Target: DUF2147 domain-containing protein from Hyphomicrobiales, possibly one domain of the full protein: MKPTLAAPTLILALLAPLPALSNSPDPSGVWLRDDGNARVRIAPCGSDICATNVWIKDTSGGEEVGDRLVLTLKPEGADTLKGEAFDPKRNRRFAMTLTVKPDGLSTRGCIVGVICKTVTWTPVE
Starting binder, a nanobody: EVQLVESGGGLVQPGGSLRLSCAASGRTISNAIAGWFRQAPGQEREFVALIYPGGGRTDYSDSAKGRFTISRDNAKNTVYLQMNSLKPEDTGVYFCAAVGGNFNLQLYWGQGTQVTVSS

Predicted complex (target, then binder):
């Protein structure tokens, strides 16, 4: 009596298709703010993006490690995300535009209808 | 933490002048966008003037243009509003505002100073 050949277990490697070279900008990383006072981790958080302070040089202005913004942004063009930032600590919402550049980020936020600020960010090494 | 304290308000006749000051403490605001807003009784707070870091750029509301001048003295950590040719409709509480350099656009307000333009 010869043993039946064991059927090879078909290991279906569910290789995700190679991601298409995405038109969706990815701001994930750890970034230094252009005033040198904050390093911020940006990462997905559910369907949103969270920006969390991981280092603050001078806390006297009320910025603390662990503070975070919740960014509800959608792609707008090849390098830009646009939508709303929410600061739960201060219960404040404001418009946000985030642009991913080869060597950094740019963010522009606007509050009270007239005060807008553009901030540049460099990667932390 | 930033604290903003306004001063220089008061009672003035139409056509008169006042200079408002906004002294900042707790941290420097030399790299902040700073400004003045005002609120008349029963009205929403309205924009008056902004001054940007770097000392050159300013913006004014239509009602302020030509009469009001915003300036800053970074050595004194202070923002000013020179108000000339005052009119009764300029009456209200004037608030200093500053936006810090952080990612979340931290907005700080003073407690306000009363300006009353009346004969």
């Amino acid at each position: 009596m010869k043993p039946t050949l064991a059927a090879p277990t078909l290991i279906l490697a569910l290789l995700a298709p190679l991601p298409a070279l995405s038109n969706s900008p990815d701001p994930s990383g750890v970034w230094l703010r252009d005033d040198g006072n904050a390093r911020v981790r940006i990462a997905p958080c559910g369907s949103d993006i969270c920006a969390t302070n991981v280092w603050i040089k001078d806390t006297s202005g009320g910025e603390e490690v662990g503070d975070r913004l919740v960014l509800t942004l959608k792609p707008e063009g090849a390098d830009t995300l646009k939508g709303e930032a929410f600061d739960p600590k201060r219960n404040r919402r404001f418009a946000m535009t985030l642009t991913v550049k080869p060597d950094g980020l740019s963010t522009r936020g606007c509050i009270v209808g007239v005060i807008c600020k553009t901030v540049t960010w460099t990667p932390v090494e | 933490e930033v604290q903003l304290v306004e001063s220089g308000g008061g009672l003035v006749q139409p056509g008169g002048s006042l200079r408002l000051s906004c002294a900042a403490s707790g941290r420097t605001i030399s790299n902040a966008i700073a400004g003045w807003f005002r609120q008349a009784p029963g009205q929403e707070r309205e924009f008056v003037a902004l001054i940007y870091p770097g000392g050159g750029r300013t913006d004014y509301s239509d009602s302020a243009k030509g009469r009001f001048t915003i300036s800053r003295d970074n050595a004194k950590n202070t923002v000013y509003l020179q108000m000339n040719s005052l009119k009764p409709e300029d009456t209200g509480v004037y608030f200093c505002a500053a936006v810090g350099g952080n990612f979340n656009l931290q907005l700080y307000w003073g407690q306000g100073t009363q300006v009353t333009v009346s004969s």

All structures and binding effects described here were computed, not measured in an experiment. Residues are numbered sequentially along each chain.

The first step was N104Y, a mutation in the middle of the binder's CDR3. It was predicted to be strongly beneficial, and the mutant became the parent. The starting design had no reliable modelled placement on the target, so what N104 did there is unknown. In the new model, Y104 lay against the target's N53, E63, D67, R68 and L69, with hydrogen bonds from its side chain to N53 and to the backbone of A51 and D67. Tyrosine probably suited this mostly polar surface because it offers both a broad aromatic ring and a hydroxyl.

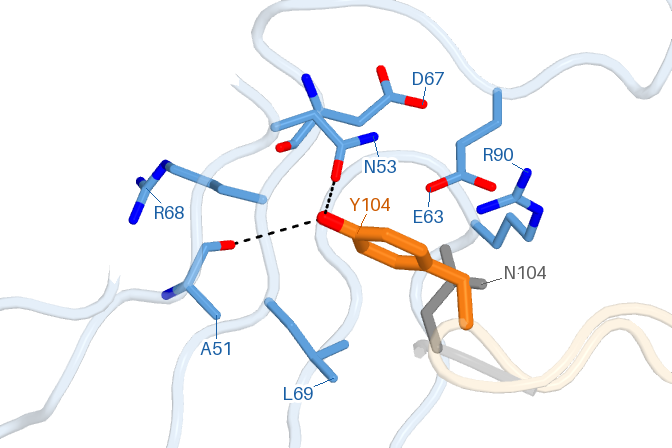
Close-up of N104Y, with the old side chain in gray, the new one in orange and the target's A51, N53, E63, D67, R68, L69 and R90 in blue. The close-ups each come from a single predicted structure, whose polar contacts are dashed; some don't hold up in repeat predictions, and the text doesn't count them.

Next came V99I, at the start of CDR3. It was predicted to bind much more weakly than the parent, which was kept. In the parent, V99 nestled against the target's I111 and I115, and its backbone hydrogen-bonded to K117. With isoleucine, the model no longer settled on a trustworthy placement. Both side chains are greasy and differ by a single carbon, so one possible reading is that there was little spare room here.

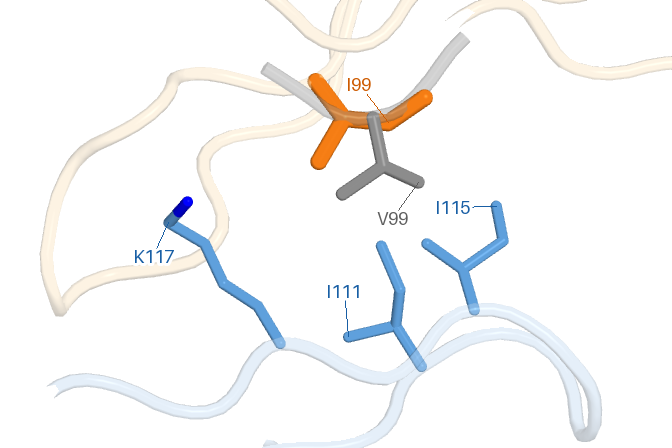
Close-up of V99I with the target's I111, I115 and K117.

The third step, R27V, changed CDR1 at the edge of the interface. The mutation was predicted to be strongly deleterious, so the parent stayed in place. R27 had made only slight contact with the target's S60 and G61, and V27 made no lasting contact at all. Larger losses appeared elsewhere: the binder's I33 came away from K117, and V99 lost both its packing on I111 and its backbone hydrogen bond to K117. The mutation removed a positive charge, but the slim contacts of R27 do not explain so large an effect.

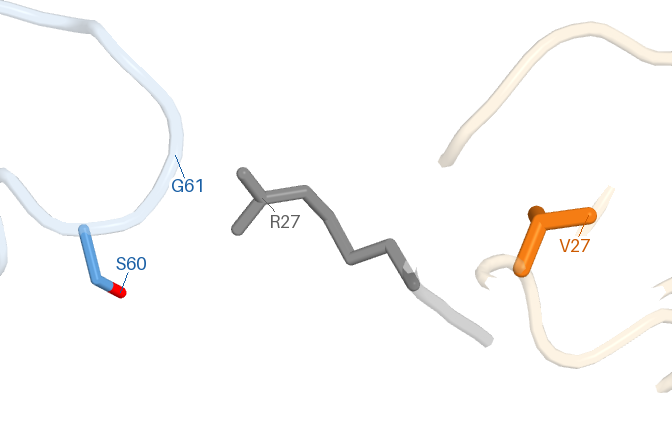
Close-up of R27V with the target's S60 and G61.

F103S replaced a large aromatic residue in CDR3 with a small polar one. It was predicted to bind far more weakly, and the parent was retained. F103 had been buried against the target's A51, L69, M96, T107 and W121, while S103 only grazed R33 and E63. Nearby, N102 lost its contact with R33 and its hydrogen bond to D35, and the V99 backbone bond to K117 also disappeared. Serine is probably too small and too polar to fill the space left by the ring.

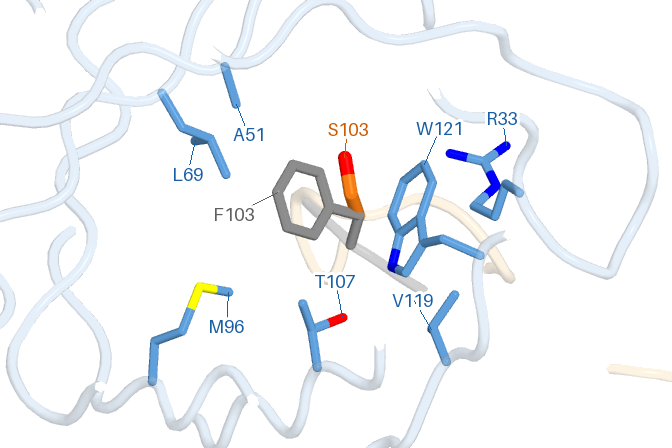
Close-up of F103S with the target's R33, A51, L69, M96, T107, V119 and W121.

At I33 in CDR1, the mutation was I33F, and a strongly deleterious effect was predicted. The parent was unchanged. I33 had packed against the target's I115 and K117; F33 kept only I115. F103 gained contact with R33 and Y104 with R90, but L50 lost V114, N102 lost R33, and V99 lost its backbone bond to K117. The added bulk of phenylalanine may have been hard to fit, even though it is also hydrophobic.

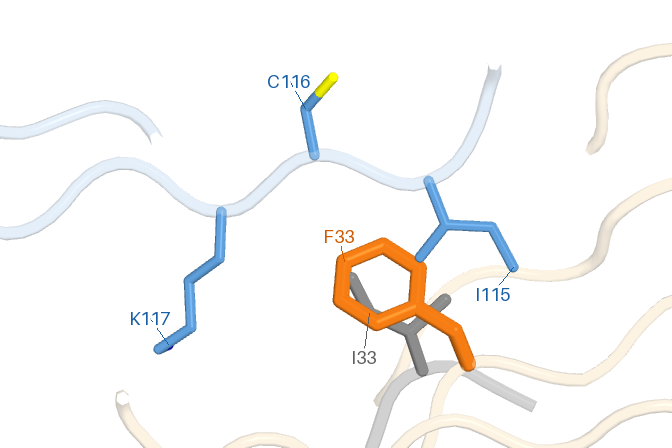
Close-up of I33F with the target's I115, C116 and K117.

L105N put a polar amide in place of a hydrophobic side chain in CDR3. This step was predicted to be strongly deleterious, leaving the parent as it was. L105 had rested on the target's F94, G109, C110, I111 and K117, of which N105 kept only F94. The whole modelled placement moved: L50 lost V114, and the backbones of V99 and G101 both lost their hydrogen bonds to K117. A polar side chain was likely a poor match for the hydrophobic part of this site.

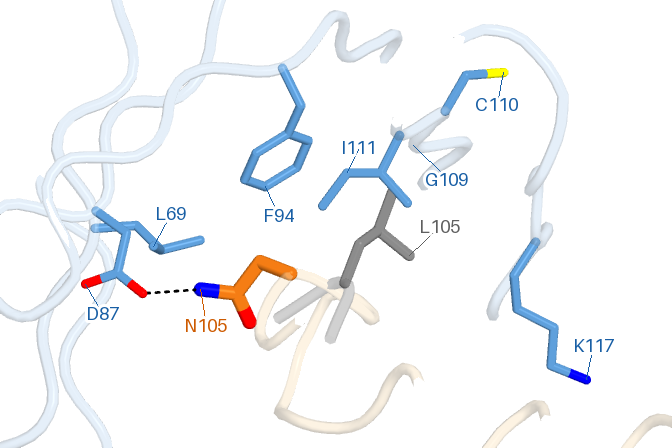
Close-up of L105N with the target's L69, D87, F94, G109, C110, I111 and K117.

Step seven returned to V99 with V99M. The longer side chain was predicted to bind much more weakly, and the parent was not replaced. M99 still packed on the target's I111 and I115 and added K117, but the backbone hydrogen bond to K117 was gone. Y104 lost N53 and its bond to the backbone of D67, and N102 lost its bond to D35, while Y104 gained R90 and L107 gained V112. The extra length may have cost more at neighboring residues than it gained locally.

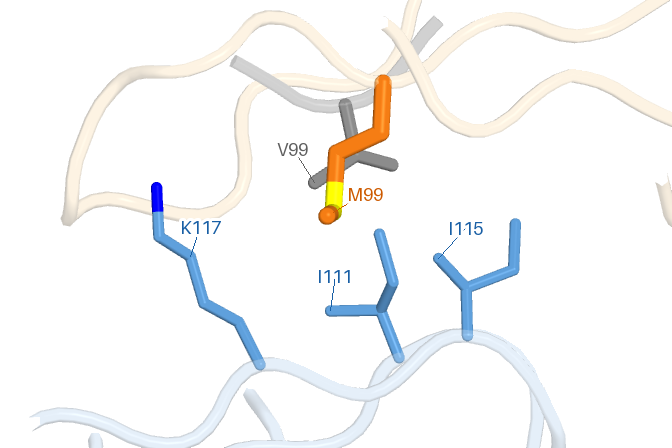
Close-up of V99M with the target's I111, I115 and K117.

V99T tested a side chain of nearly the same size as valine but with a hydroxyl. It too was predicted to be strongly deleterious, and the parent carried on. The packing of V99 on the target's I111 and I115 could not be compared with that of T99, because the mutant had no dependable modelled placement. Since size barely changed, the added polarity beside two isoleucines is the likelier problem.

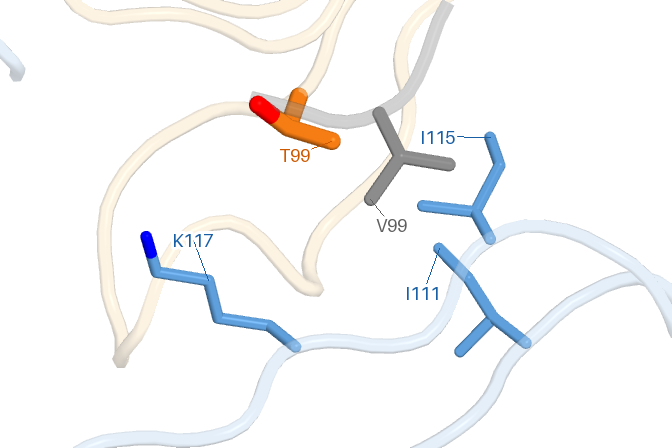
Close-up of V99T with the target's I111, I115 and K117.

In G101Q, a CDR3 glycine gained a long polar side chain. The mutation was predicted to be strongly deleterious, so the parent held. G101 had used its backbone to hydrogen-bond to the target's K117, whereas Q101 touched that residue only lightly. Contacts of I33 and V99 with K117 were lost, as was that of N102 with R33. In exchange, F103 reached R33, and the backbones of Y104 and L105 bonded to R92. A side chain where there had been none probably disturbed the fit of the loop.

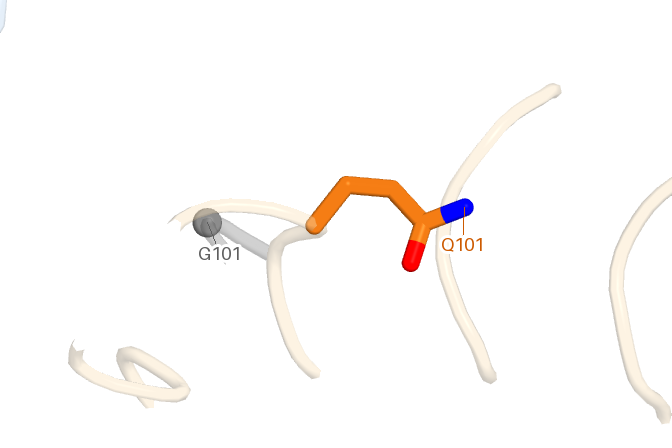
Close-up of G101Q, with the old binder laid onto the new pose and no target residue close enough to be drawn.

L105P kept position 105 nonpolar but introduced a rigid ring. It was predicted to bind much more weakly, and the parent remained. P105 still met the target's G109, I111 and K117 but lost F94 and C110. Y104 now packed on and hydrogen-bonded to D87, and N102 touched E63, yet I33 lost both I115 and K117, and F37 lost V112. Proline's smaller, stiffer side chain may have been unable to cover the same surface as leucine.

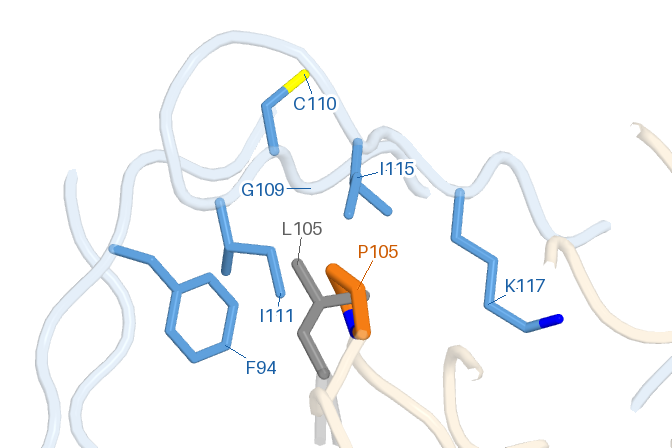
Close-up of L105P with the target's F94, G109, C110, I111, I115 and K117.

A32Y, in CDR1 next to I33, exchanged a small side chain for a large aromatic one. It was predicted to be plainly beneficial, a smaller gain than that of N104Y, and the double mutant became the new parent. Neither A32 nor Y32 had a lasting contact with the target. Elsewhere, the binder's Y104 gained packing on R90, while the V99 backbone lost its hydrogen bond to K117. These changes point in opposite directions, so the contacts do not clearly explain the benefit.

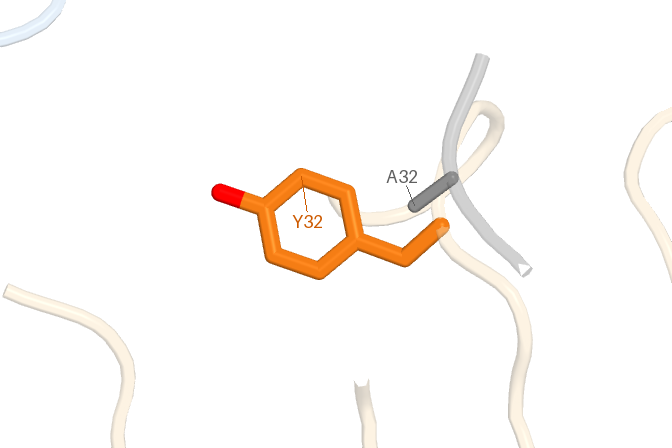
Close-up of A32Y, with no target residue close enough to be drawn.

G101Q was then tried again, this time on the parent carrying Y32. It was again predicted to be strongly deleterious, and the parent was kept. Here Q101 preserved the backbone hydrogen bond to the target's K117 and even packed on that residue. The losses lay elsewhere: N102 gave up its bond to D35, L105 its packing on C110, and L107 its backbone bond to R92. As before, the new side chain may have crowded the loop, even with its own contacts intact.

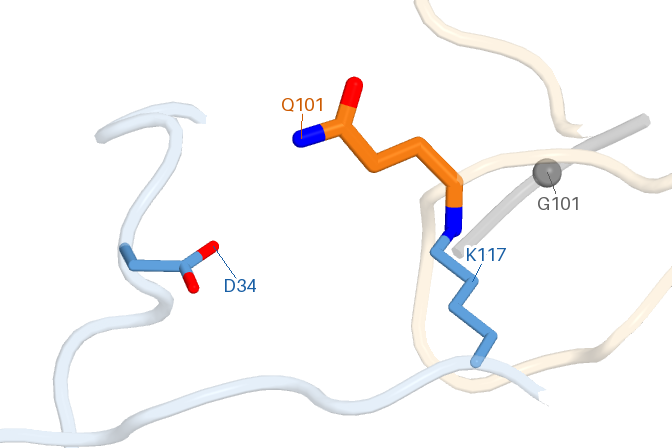
Close-up of G101Q with the target's D34 and K117.

L105W enlarged the hydrophobic side chain at 105. The prediction was strongly deleterious, and the parent stood. On contacts alone this is surprising: W105 kept the target's F94, G109, C110, I111 and K117 and added a backbone hydrogen bond to R92, while Y104 gained D87. The only listed loss was F103's packing on T107. Tryptophan's size may have strained the fit, but the contacts do not show it.

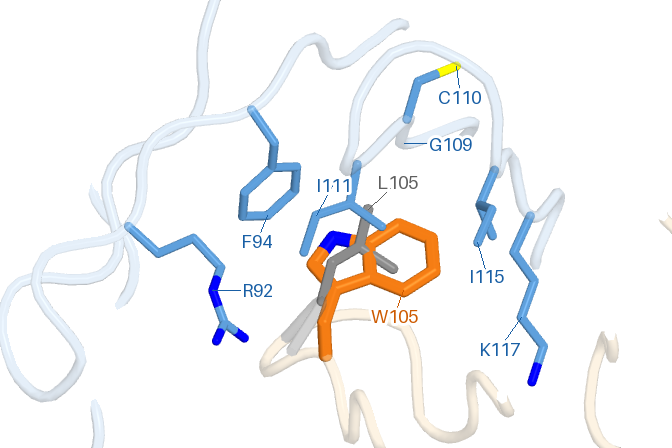
Close-up of L105W with the target's R92, F94, G109, C110, I111, I115 and K117.

With L105D, the same position received a negative charge. Much weaker binding was predicted, and the parent was not changed. The leucine's packing on F94, G109, C110, I111 and K117 had no counterpart to compare, since the model found no convincing placement for the mutant. Placing a charge beside F94 and I111 was probably unfavorable, despite the nearby positive K117.

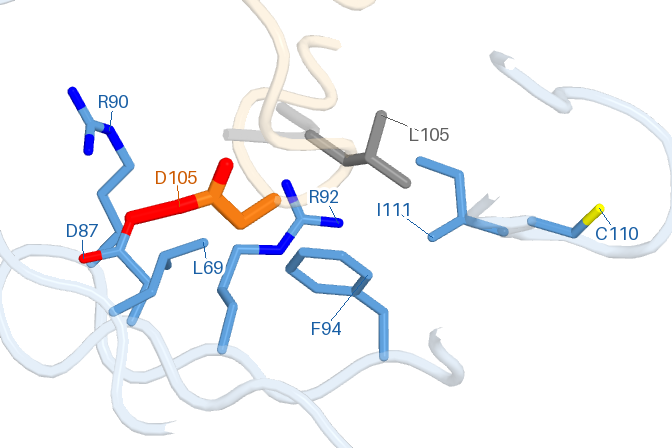
Close-up of L105D with the target's L69, D87, R90, R92, F94, C110 and I111.

G100E added a charged side chain to the glycine beside G101. It was predicted to be strongly deleterious, and the parent was again retained. G100 had only brushed the target's K117, and E100 only brushed G61. Meanwhile, G101 lost its backbone bond to K117, N102 its bond to D35, and Y104 its packing on N53. Bulk and charge at a formerly bare position likely upset the neighboring contacts.

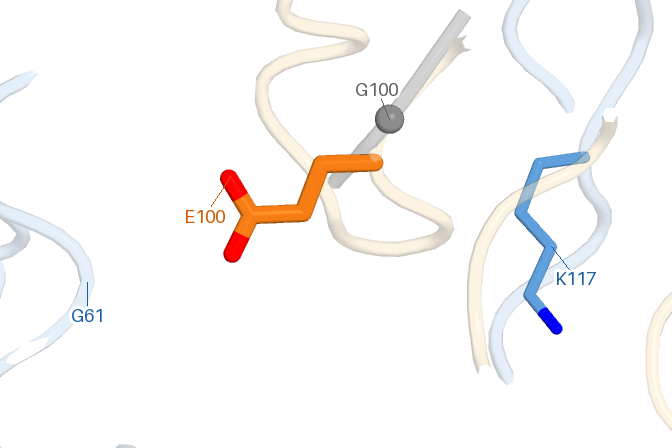
Close-up of G100E with the target's G61 and K117.

The best design overall was the parent from the A32Y step, carrying N104Y and A32Y, and it was predicted to bind far better than the start: EVQLVESGGGLVQPGGSLRLSCAASGRTISNYIAGWFRQAPGQEREFVALIYPGGGRTDYSDSAKGRFTISRDNAKNTVYLQMNSLKPEDTGVYFCAAVGGNFYLQLYWGQGTQVTVSS

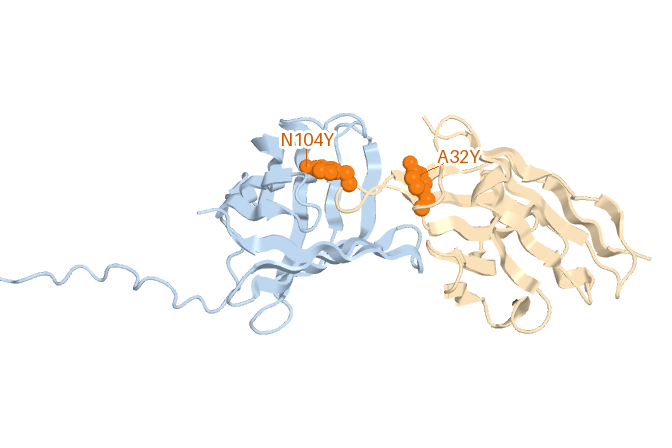
The whole final complex, with the target in pale blue, the binder in pale orange and the side chains that differ from the start as orange spheres.

For this target, the predictions favor a CDR3 that combines hydrophobic packing with a few polar contacts. Position 104 favors tyrosine over asparagine, with its ring and hydroxyl meeting the polar patch around N53, D67 and R68. Position 103 favors a large aromatic residue among A51, L69, M96 and W121; serine was too little. Position 105 favors leucine against F94, C110 and I111, since polar, charged, rigid and oversized replacements all fared badly. Position 99 favors valine beside I111 and I115, where even isoleucine was not tolerated. Its backbone bond to K117 seems dispensable, because the best design lacks it.

Glycine is favored at 100 and 101, and side chains there are best avoided. In CDR1, isoleucine is favored over phenylalanine at 33, and tyrosine over alanine at 32, though the reason for the latter is unclear. Arginine is favored over valine at 27, also without a clear explanation. N102, which meets R33 and D35, and the hydrophobic F37, F47, L50 and W109 around V112, V114 and I115 also belong to the modelled interface, but they were never mutated, so their importance remains untested.